The starting design is a nanobody of 123 residues directed at a plasmid stabilization system protein from Streptosporangiales. It sits across an acidic helix and the loop that follows it, using all three CDRs and part of its framework. Every structure and outcome described here is computed, and none has been measured.

Target sequence: MKRRLLLDPAVRELLREAAPGLRTMIADTLLDLAEEPEPLAARPYGGIPDAFEIRAETFRLVYTRGAEHVSVWILQIDT

Starting nanobody sequence: QVQLVESGGGLVQAGGSLRLSCAASGFTNGIREMGWYRQAPGKEREFVAAINARSSTTYYADSVKGRFTISRDNAKNTVYLQMNSLKPEDTAVYYCAVKRPRKQDSEESLIYWGQGTQVTVSS

Predicted structure:
């Protein structure tokens, strides 16, 4: 069973404003995290239990793994 | 029954290129991710690059960005690492890594490792 996604309001806004191609890439990554919250590229974040960071070429995500949710705290888009 | 067969390592001069391959077989429930790690003598194994099997999203360590390219042949369950502009600091044993899809409520996703292929970059 995959987890539900909880996006911080700022993350939702950045996604809404992102260029369509970038938005699709980020959305696909978020769906992948819902199925597997600790992919090979994930790194521990800030010494916080169950918090992770993923850095792709054009964006960065910070999130936490819960039992039923992946909670996305930060989306950073690099231009 | 699970097999990861790595190839393409060798000795190359700085500035040169190598292409690593890893063929995965025996993953009857499929593959979620494929990637590469490396380990230099006296150091911990470190992440190099990964590709998600469904979305094809790619990830790179900062130290290899712009020089290395990961790619995948889904039909063959084979992952490649094109390594350009090689530096002596890239010298390491390179390991193929594969993750299966997580089974619902039954087990954690496991990482399967290849035996490694040596890459040596001389100055």
């Amino acid at each position: 069973m995959k987890r539900r996604l909880l996006l911080d309001p700022a993350v939702r806004e950045l996604l809404r404003e992102a260029a369509p191609g970038l938005r699709t890439m980020i959305a696909d990554t978020l769906l992948d995290l819902a199925e597997e919250p600790e992919p090979l590229a994930a790194r521990p974040y800030g010494g916080i239990p169950d918090a992770f960071e993923i850095r792709a070429e054009t964006f960065r995500l910070v999130y936490t793994r819960g039992a039923e949710h992946v909670s996305v705290w930060i989306l950073q888009i690099d231009t | 029954q699970v097999q990861l067969v790595e190839s393409g390592g060798g000795l190359v001069q700085a500035g040169g290129s190598l292409r690593l391959s890893c063929a995965a077989s025996g993953f009857t429930n499929g593959i979620r991710e494929m990637g590469w790690y490396r380990q230099a003598p006296g150091k911990e194994r470190e992440f190099v690059a990964a590709i998600n099997a469904r979305s094809s999203t790619t990830y790179y360590a900062d130290s290899v960005k712009g020089r290395f390219t990961i790619s995948r042949d889904n039909a063959k369950n084979t992952v490649y690492l094109q390594m350009n502009s090689l530096k002596p600091e890239d010298t390491a044993v390179y390991y193929c890594a594969v993750k299966r899809p997580r089974k619902q409520d039954s087990e954690e996703s496991l990482i399967y490792w290849g035996q490694g292929t040596q890459v040596t970059v001389s100055s």

Residues are numbered sequentially along each chain, not by an antibody scheme. The target's loop residue L40 lies among binder E33, F47, A50, K99 and I111, and its backbone hydrogen-bonds to binder E33 and Y37. Binder R32, K99 and R102 form salt bridges with target E35 or E36. In CDR2, N52 and S55 hydrogen-bond to target D32 on the helix, while Y59 rests on target A41, I54 and A56.

Each design is made from, and compared with, the best design so far. Its substitutions, all in the binder, are carried forward only if predicted affinity rises.

## Design 1

Substituting E to L at position 33 and Y to F at position 59 is expected to reduce affinity sharply. No reliable complex is modelled. Leucine cannot supply the hydrogen bond that E33 makes to the target's L40 backbone, and phenylalanine lacks the tyrosine hydroxyl, but their effects cannot be separated.

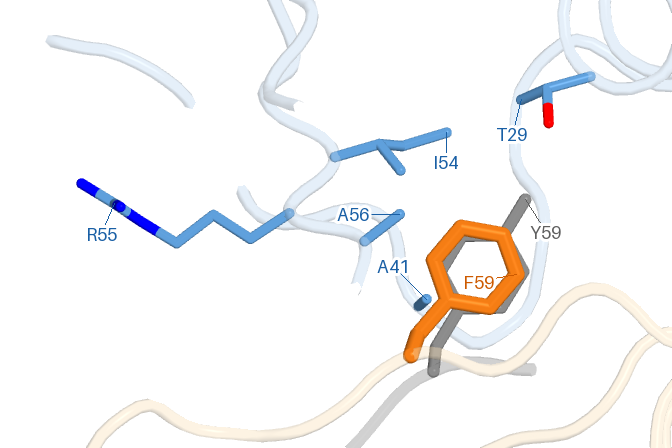
Y to F at position 59 near target A41, I54 and A56, with the old side chain gray, the new one orange and target residues blue. Here and below, any dashes link polar atoms that lie close in one sampled model; the text counts only contacts that most of the models share.

## Design 2

G to L at position 35, with I to P at position 111, gives a large predicted loss. The binder cannot be placed with confidence. Both original residues border target L40, so leucine may crowd a space that glycine leaves open, and proline may distort CDR3.

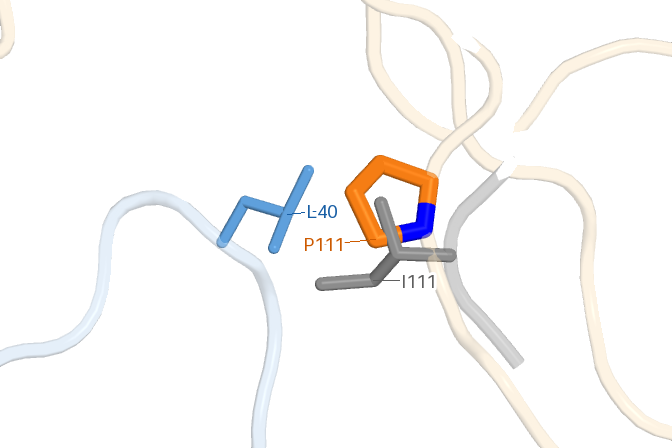
I to P at position 111, with target L40.

## Design 3

With A to D at position 50 and R to Y at position 102, predicted affinity falls. D50 still meets target L40, putting a charge against a hydrophobic side chain. Y102 avoids the arginine's like-charge approach to target R3 but gives up its salt bridge with target E36. Either change could be costly.

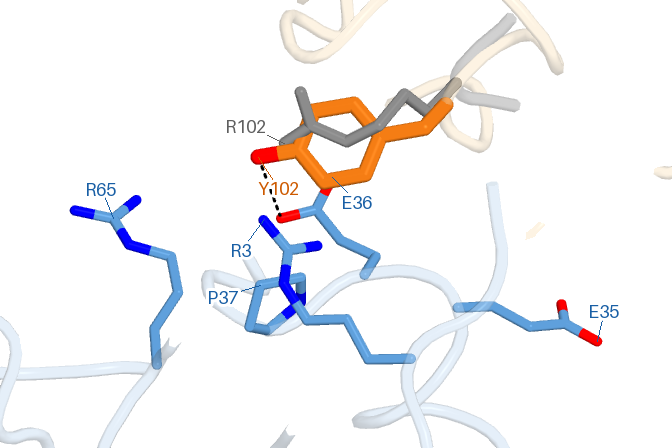
R to Y at position 102, with target R3, E35 and E36.

## Design 4

T to I at position 57 and S to Q at position 106 are together expected to enhance affinity. In CDR2, T57 only grazes target T29, whereas I57 packs against target M25, a hydrophobic partner on the helix. This is the likelier source of the gain, since position 106 has no lasting contact before or after. Binder R102 trades its bridge to target E36 for a hydrogen bond to the target's M1 backbone. Both substitutions are carried forward.

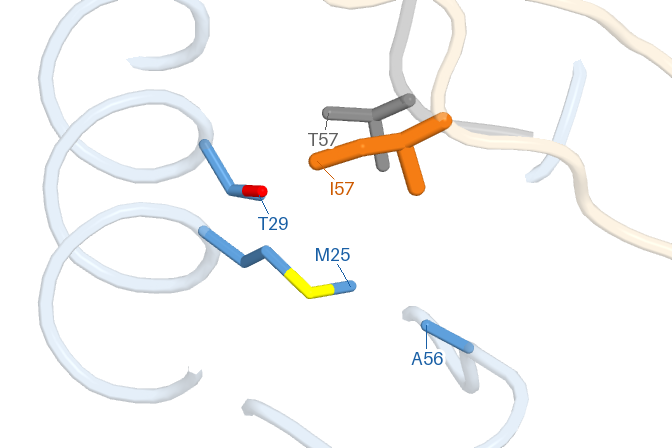
T to I at position 57, with target M25, T29 and A56.

## Design 5

Combining E to Y at position 33 with E to D at position 107 produces a large predicted loss. Y33 keeps contact with target P39 and L40 and reaches E36, but the hydrogen bond to the L40 backbone disappears. Binder R54 also exchanges its bridges to target D32 and E35 for one to D28. Position 107 stays out of the interface, which points toward the tyrosine.

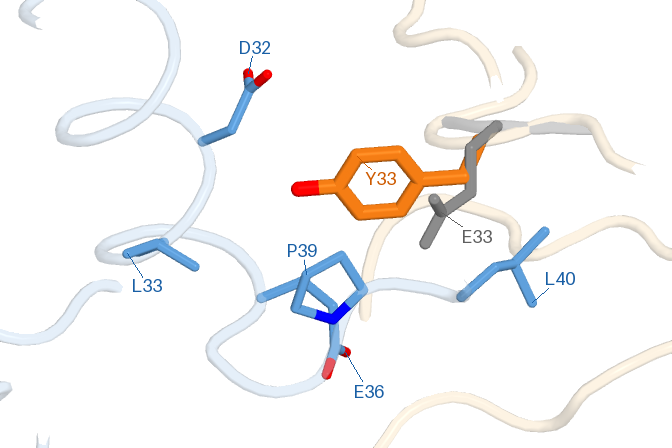
E to Y at position 33, with target E36, P39 and L40.

## Design 6

Predicted affinity falls with S to N at position 55, E to A at position 108 and I to Y at position 111. N55 gains a hydrogen bond to target D32, and Y111 gains one to the target's E38 backbone while still touching L40. However, A108 cannot keep the salt bridge with target R65, and binder Y37 loses its packing against L40. These losses may outweigh the new bonds.

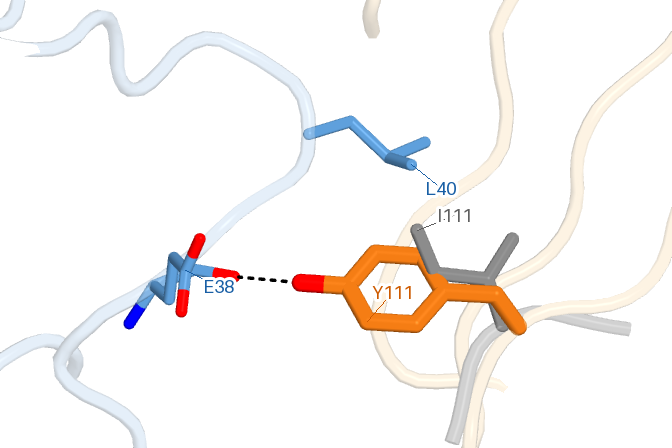
I to Y at position 111, with target E38 and L40.

## Design 7

Y to W at position 59, paired with Q to E at position 104, is expected to reduce affinity substantially. W59 remains on target A41 and A56 and touches I54 in place of R55, while position 104 still only brushes target M1. Elsewhere, binder R32 loses a bridge to target D32, and binder A97 leaves L40. The larger ring may unsettle the fit, though the local contacts explain little.

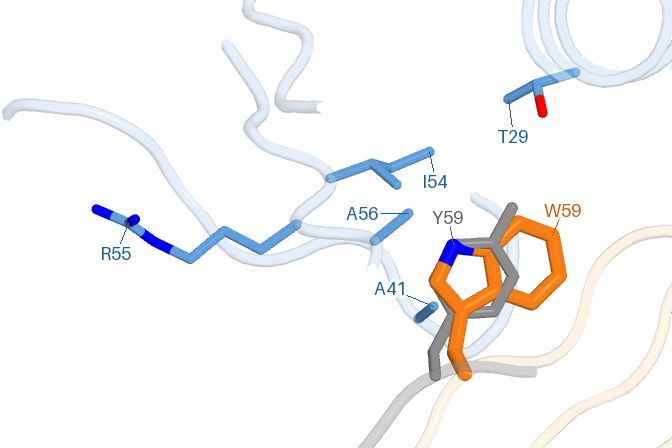
Y to W at position 59, with target A41, I54, R55 and A56.

## Design 8

For E to W at position 33 and K to R at position 99, the predicted loss is large. No dependable binding arrangement emerges. Both original residues hydrogen-bond to the target loop's backbone, at L40 and E38 respectively, and larger side chains may not fit so close to it.

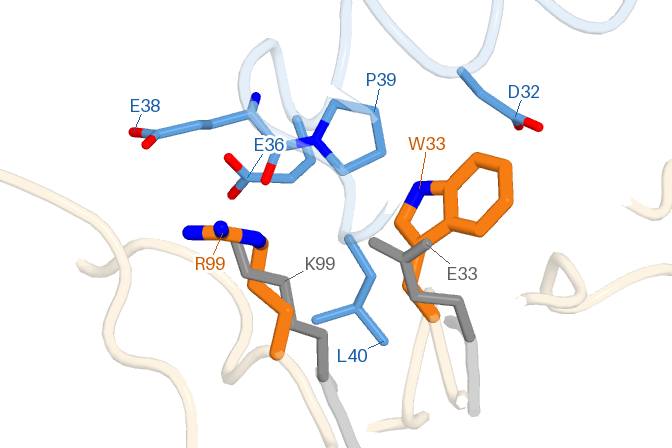
K to R at position 99 and E to W at position 33, with target E36, E38, P39 and L40.

## Design 9

E to D at position 33, Y to F at position 59 and E to L at position 108 together give a predicted loss. D33 preserves the glutamate's contacts, and F59 keeps the ring's packing. L108 forfeits the bridge to target R65, and binder Y37 and A50 stop packing against target L40. These lost contacts are plausible causes, as is the missing hydroxyl at position 59.

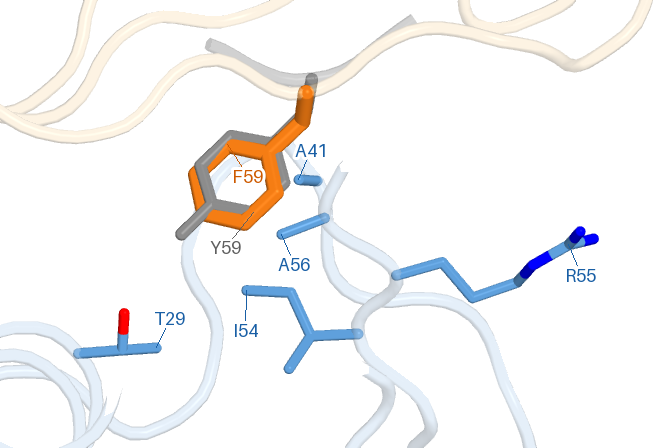
Y to F at position 59, with target A41, I54, R55 and A56.

## Design 10

With E to D at position 33, N to S at position 52 and S to G at position 56, predicted affinity rises. D33 retains the hydrogen bond to the target's L40 backbone, S52 retains the one to target D32, and G56 has no stable contact. Binder R54 loses its bridge to target E35 but now packs against target D28 and bonds to its backbone. Shorter side chains may let the binder settle closer, although no substitution can be credited alone. All three are carried forward.

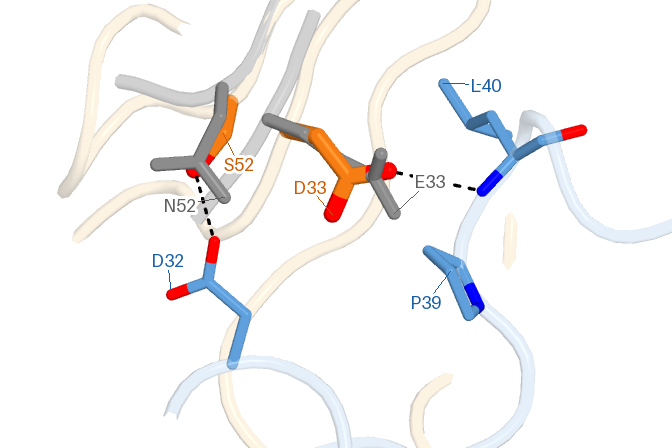
E to D at position 33 and N to S at position 52, with target D32, P39 and L40.

## Design 11

S to D at position 55 and K to R at position 99 are expected to reduce affinity. Where serine hydrogen-bonds to target D32, aspartate brings a negative charge close to both D28 and D32, and probably repels them. Binder S52 loses its own bond to D32. R99 keeps the lysine's polar contacts but no longer packs against target L40.

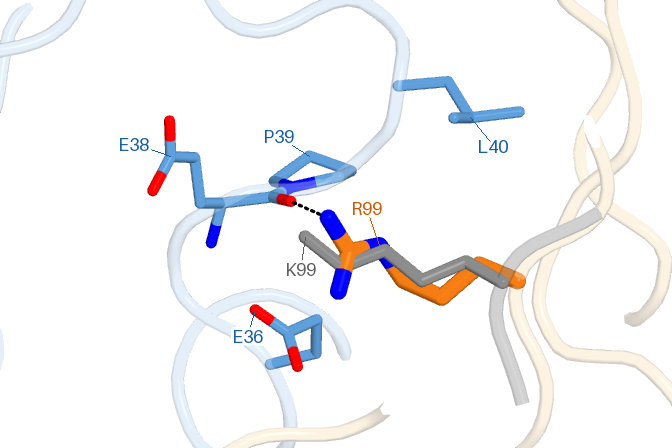
K to R at position 99, with target E36, E38 and L40.

## Design 12

Predicted affinity falls steeply with Y to R at position 59, E to Q at position 108 and I to L at position 111. The binder shifts on the target. R59 abandons target I54, R55 and A56 and bonds to the backbone of L40, A41 and A42, near the like charge of target R43. Q108 loses the bridge to target R65, and L111 scarcely reaches L40. The new bonds apparently do not compensate.

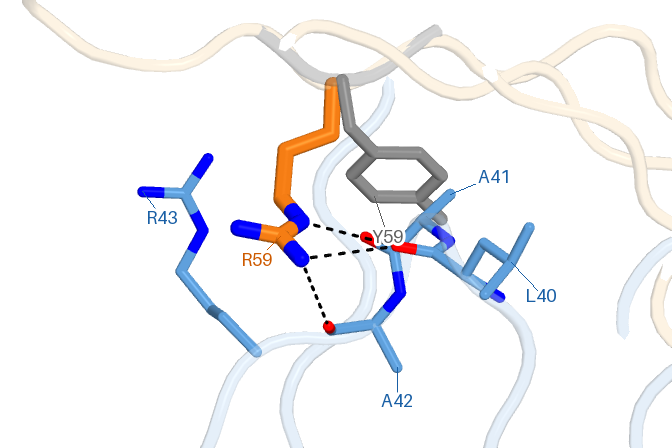
Y to R at position 59, with target L40, A41, A42 and R43, the old binder laid onto the new pose.

## Design 13

Q to E at position 104 and I to T at position 111 leave predicted affinity essentially unchanged. Position 104 has no persistent contact in either form. T111 largely withdraws from target L40, while binder K99 gains packing against target P39. Close packing by position 111 thus seems dispensable here. Neither substitution is kept.

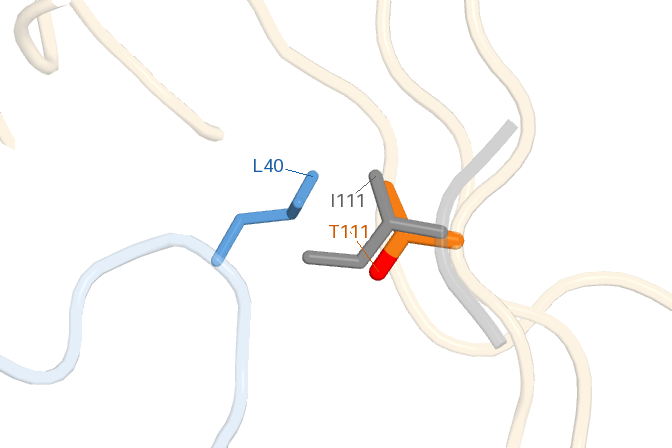
I to T at position 111, with target L40.

## Design 14

A large predicted loss follows I to W at position 57, S to H at position 109 and I to W at position 111. W57 keeps target M25 and adds a hydrogen bond to D28, and W111 still meets target L40. H109 loses the serine's hydrogen bond to target E36, and binder R32 parts from target D32. The bulky rings may displace their neighbours despite making contacts themselves.

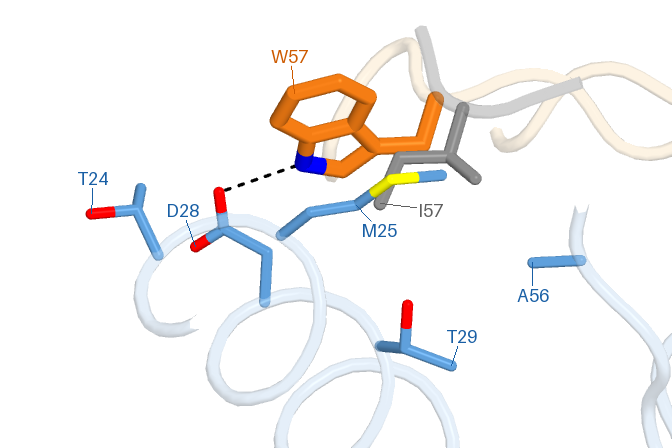
I to W at position 57, with target M25, D28 and T29.

## Design 15

Substituting D to K at position 33 and S to T at position 55 is expected to reduce affinity greatly. The modelled placement becomes unreliable. Lysine reverses the charge and adds length where aspartate bonds to the target's L40 backbone. Threonine keeps a hydroxyl, but its methyl group could crowd target D28 and D32.

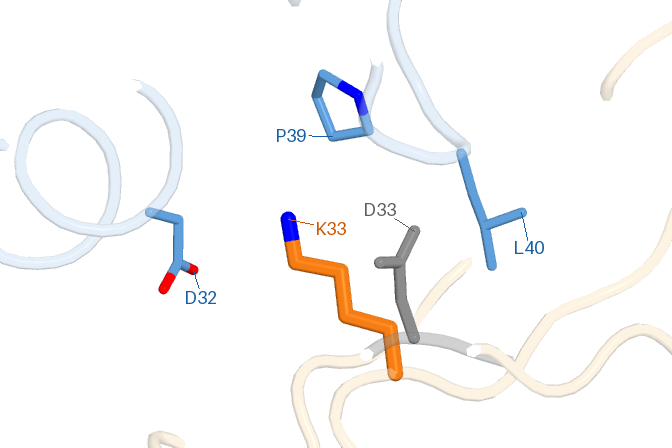
D to K at position 33, with target D32, P39 and L40.

## Design 16

When D to K at position 33 is paired with Y to W at position 59, predicted affinity drops sharply. Again no convincing complex forms. The changes affect both the bond to target L40 and the packing around target A41. Each has already appeared in a large predicted loss, but neither is tested alone.

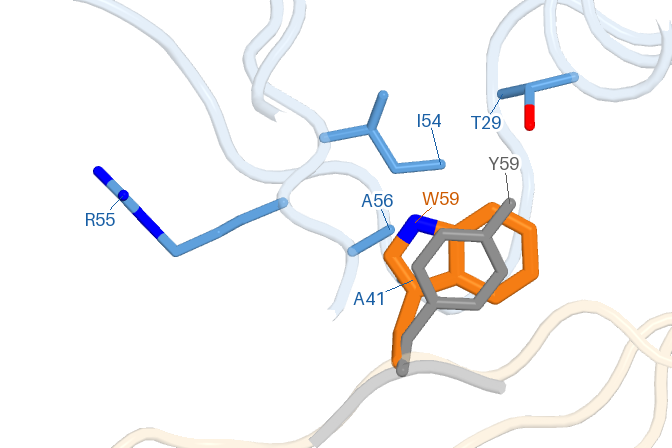
Y to W at position 59, with target A41, I54, R55 and A56, the variant laid onto the earlier design's pose.

## Design 17

A to Y at position 50, S to A at position 52 and T to K at position 58 bring a large predicted loss. The binder's position is left uncertain. Tyrosine may be too big for the space beside target L40 and A41, and A52 cannot hydrogen-bond to target D32 as serine does. T58 lies only marginally against target A56, so the lysine's role is unclear.

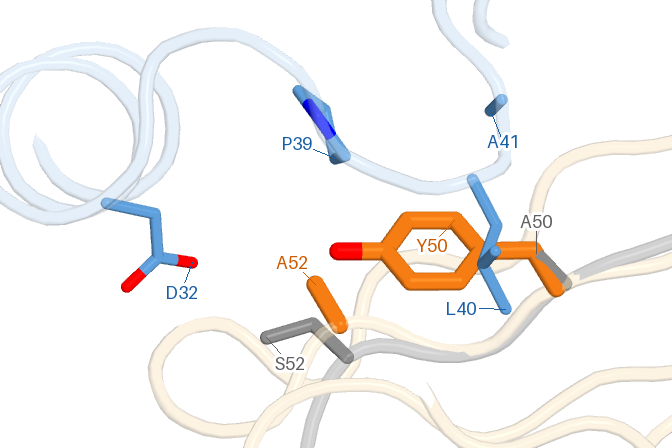
A to Y at position 50 and S to A at position 52, with target D32, L40 and A41.

## Design 18

With Y to L at position 59 and I to V at position 111, predicted affinity falls heavily. No trustworthy complex is obtained. Because position 111 tolerates the similarly sized threonine in design 13, the likelier cause is removal of the flat ring that spans target A41, I54, R55 and A56.

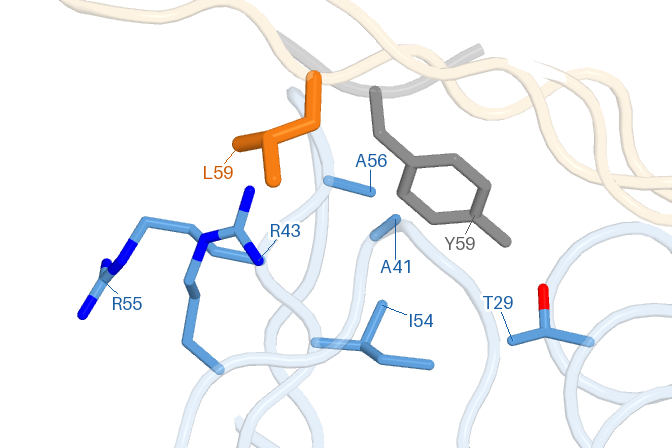
Y to L at position 59, with target A41, I54, R55 and A56.

## Design 19

R to A at position 32, with A to V at position 53, gives a predicted gain. Binder A32 keeps contact with target E36 but gives up the arginine's bridges to target D32 and E35, and V53 makes no steady contact. CDR3 finds new contacts, with K99 against target P39, P101 against E35 and the R102 backbone bonded to E36, although K99 loses its bridge to E36. Removing the long arginine may make room for CDR3, but the valine could also contribute. Both substitutions are carried forward.

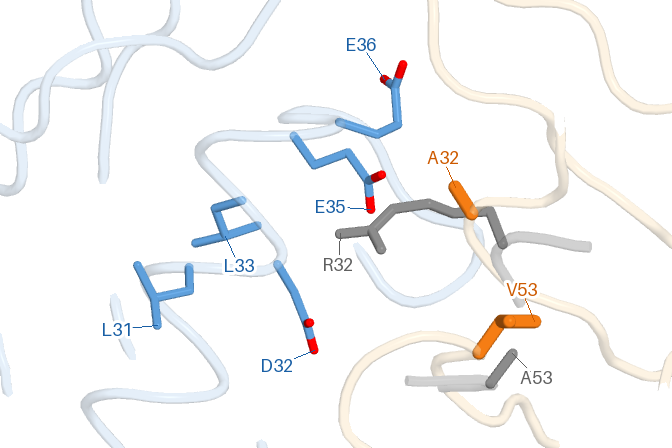
R to A at position 32 and A to V at position 53, with target D32, E35 and E36.

## The final design

Design 19 is the best overall, with a confidently modelled interface and a large predicted gain over the start. It differs from the start in carrying A32, D33, S52, V53, G56, I57 and Q106.

Final nanobody sequence: QVQLVESGGGLVQAGGSLRLSCAASGFTNGIADMGWYRQAPGKEREFVAAISVRSGITYYADSVKGRFTISRDNAKNTVYLQMNSLKPEDTAVYYCAVKRPRKQDQEESLIYWGQGTQVTVSS

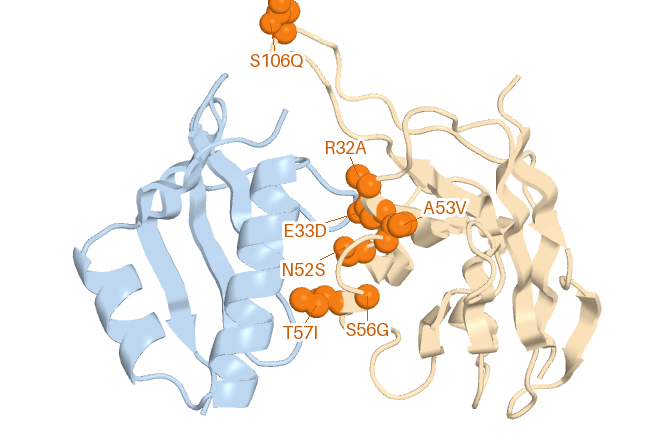
The final complex, with the target pale blue, the binder pale orange and side chains that differ from the start as orange spheres.

## What the target wants from a binder

The predictions favor a close fit around target L40, formed by binder F47, A50, A97, K99 and I111, with Y37 and a short acidic residue at position 33 bonding to the loop's backbone. Along the helix, they favor a hydrophobic I57 against target M25, small hydrogen-bonding residues at positions 52 and 55 facing target D32, and binder R54 pairing with D28 and D32. Tyrosine is preferred at position 59, since every design replacing it shows a predicted loss.

Charge pairing appears useful in particular places. Binder R102 bridges to target E36 and E38, and an acidic CDR3 residue, D105 in the final design, meets target R65. Yet the predictions favor a design with alanine at position 32 over one with a salt-bridging arginine.

They disfavor hydrophobic, aromatic or basic residues at position 33, bulk at positions 35 and 50, charge against target L40, and a negative charge facing target D28 and D32. Because the substitutions always come in groups, these preferences remain inferences.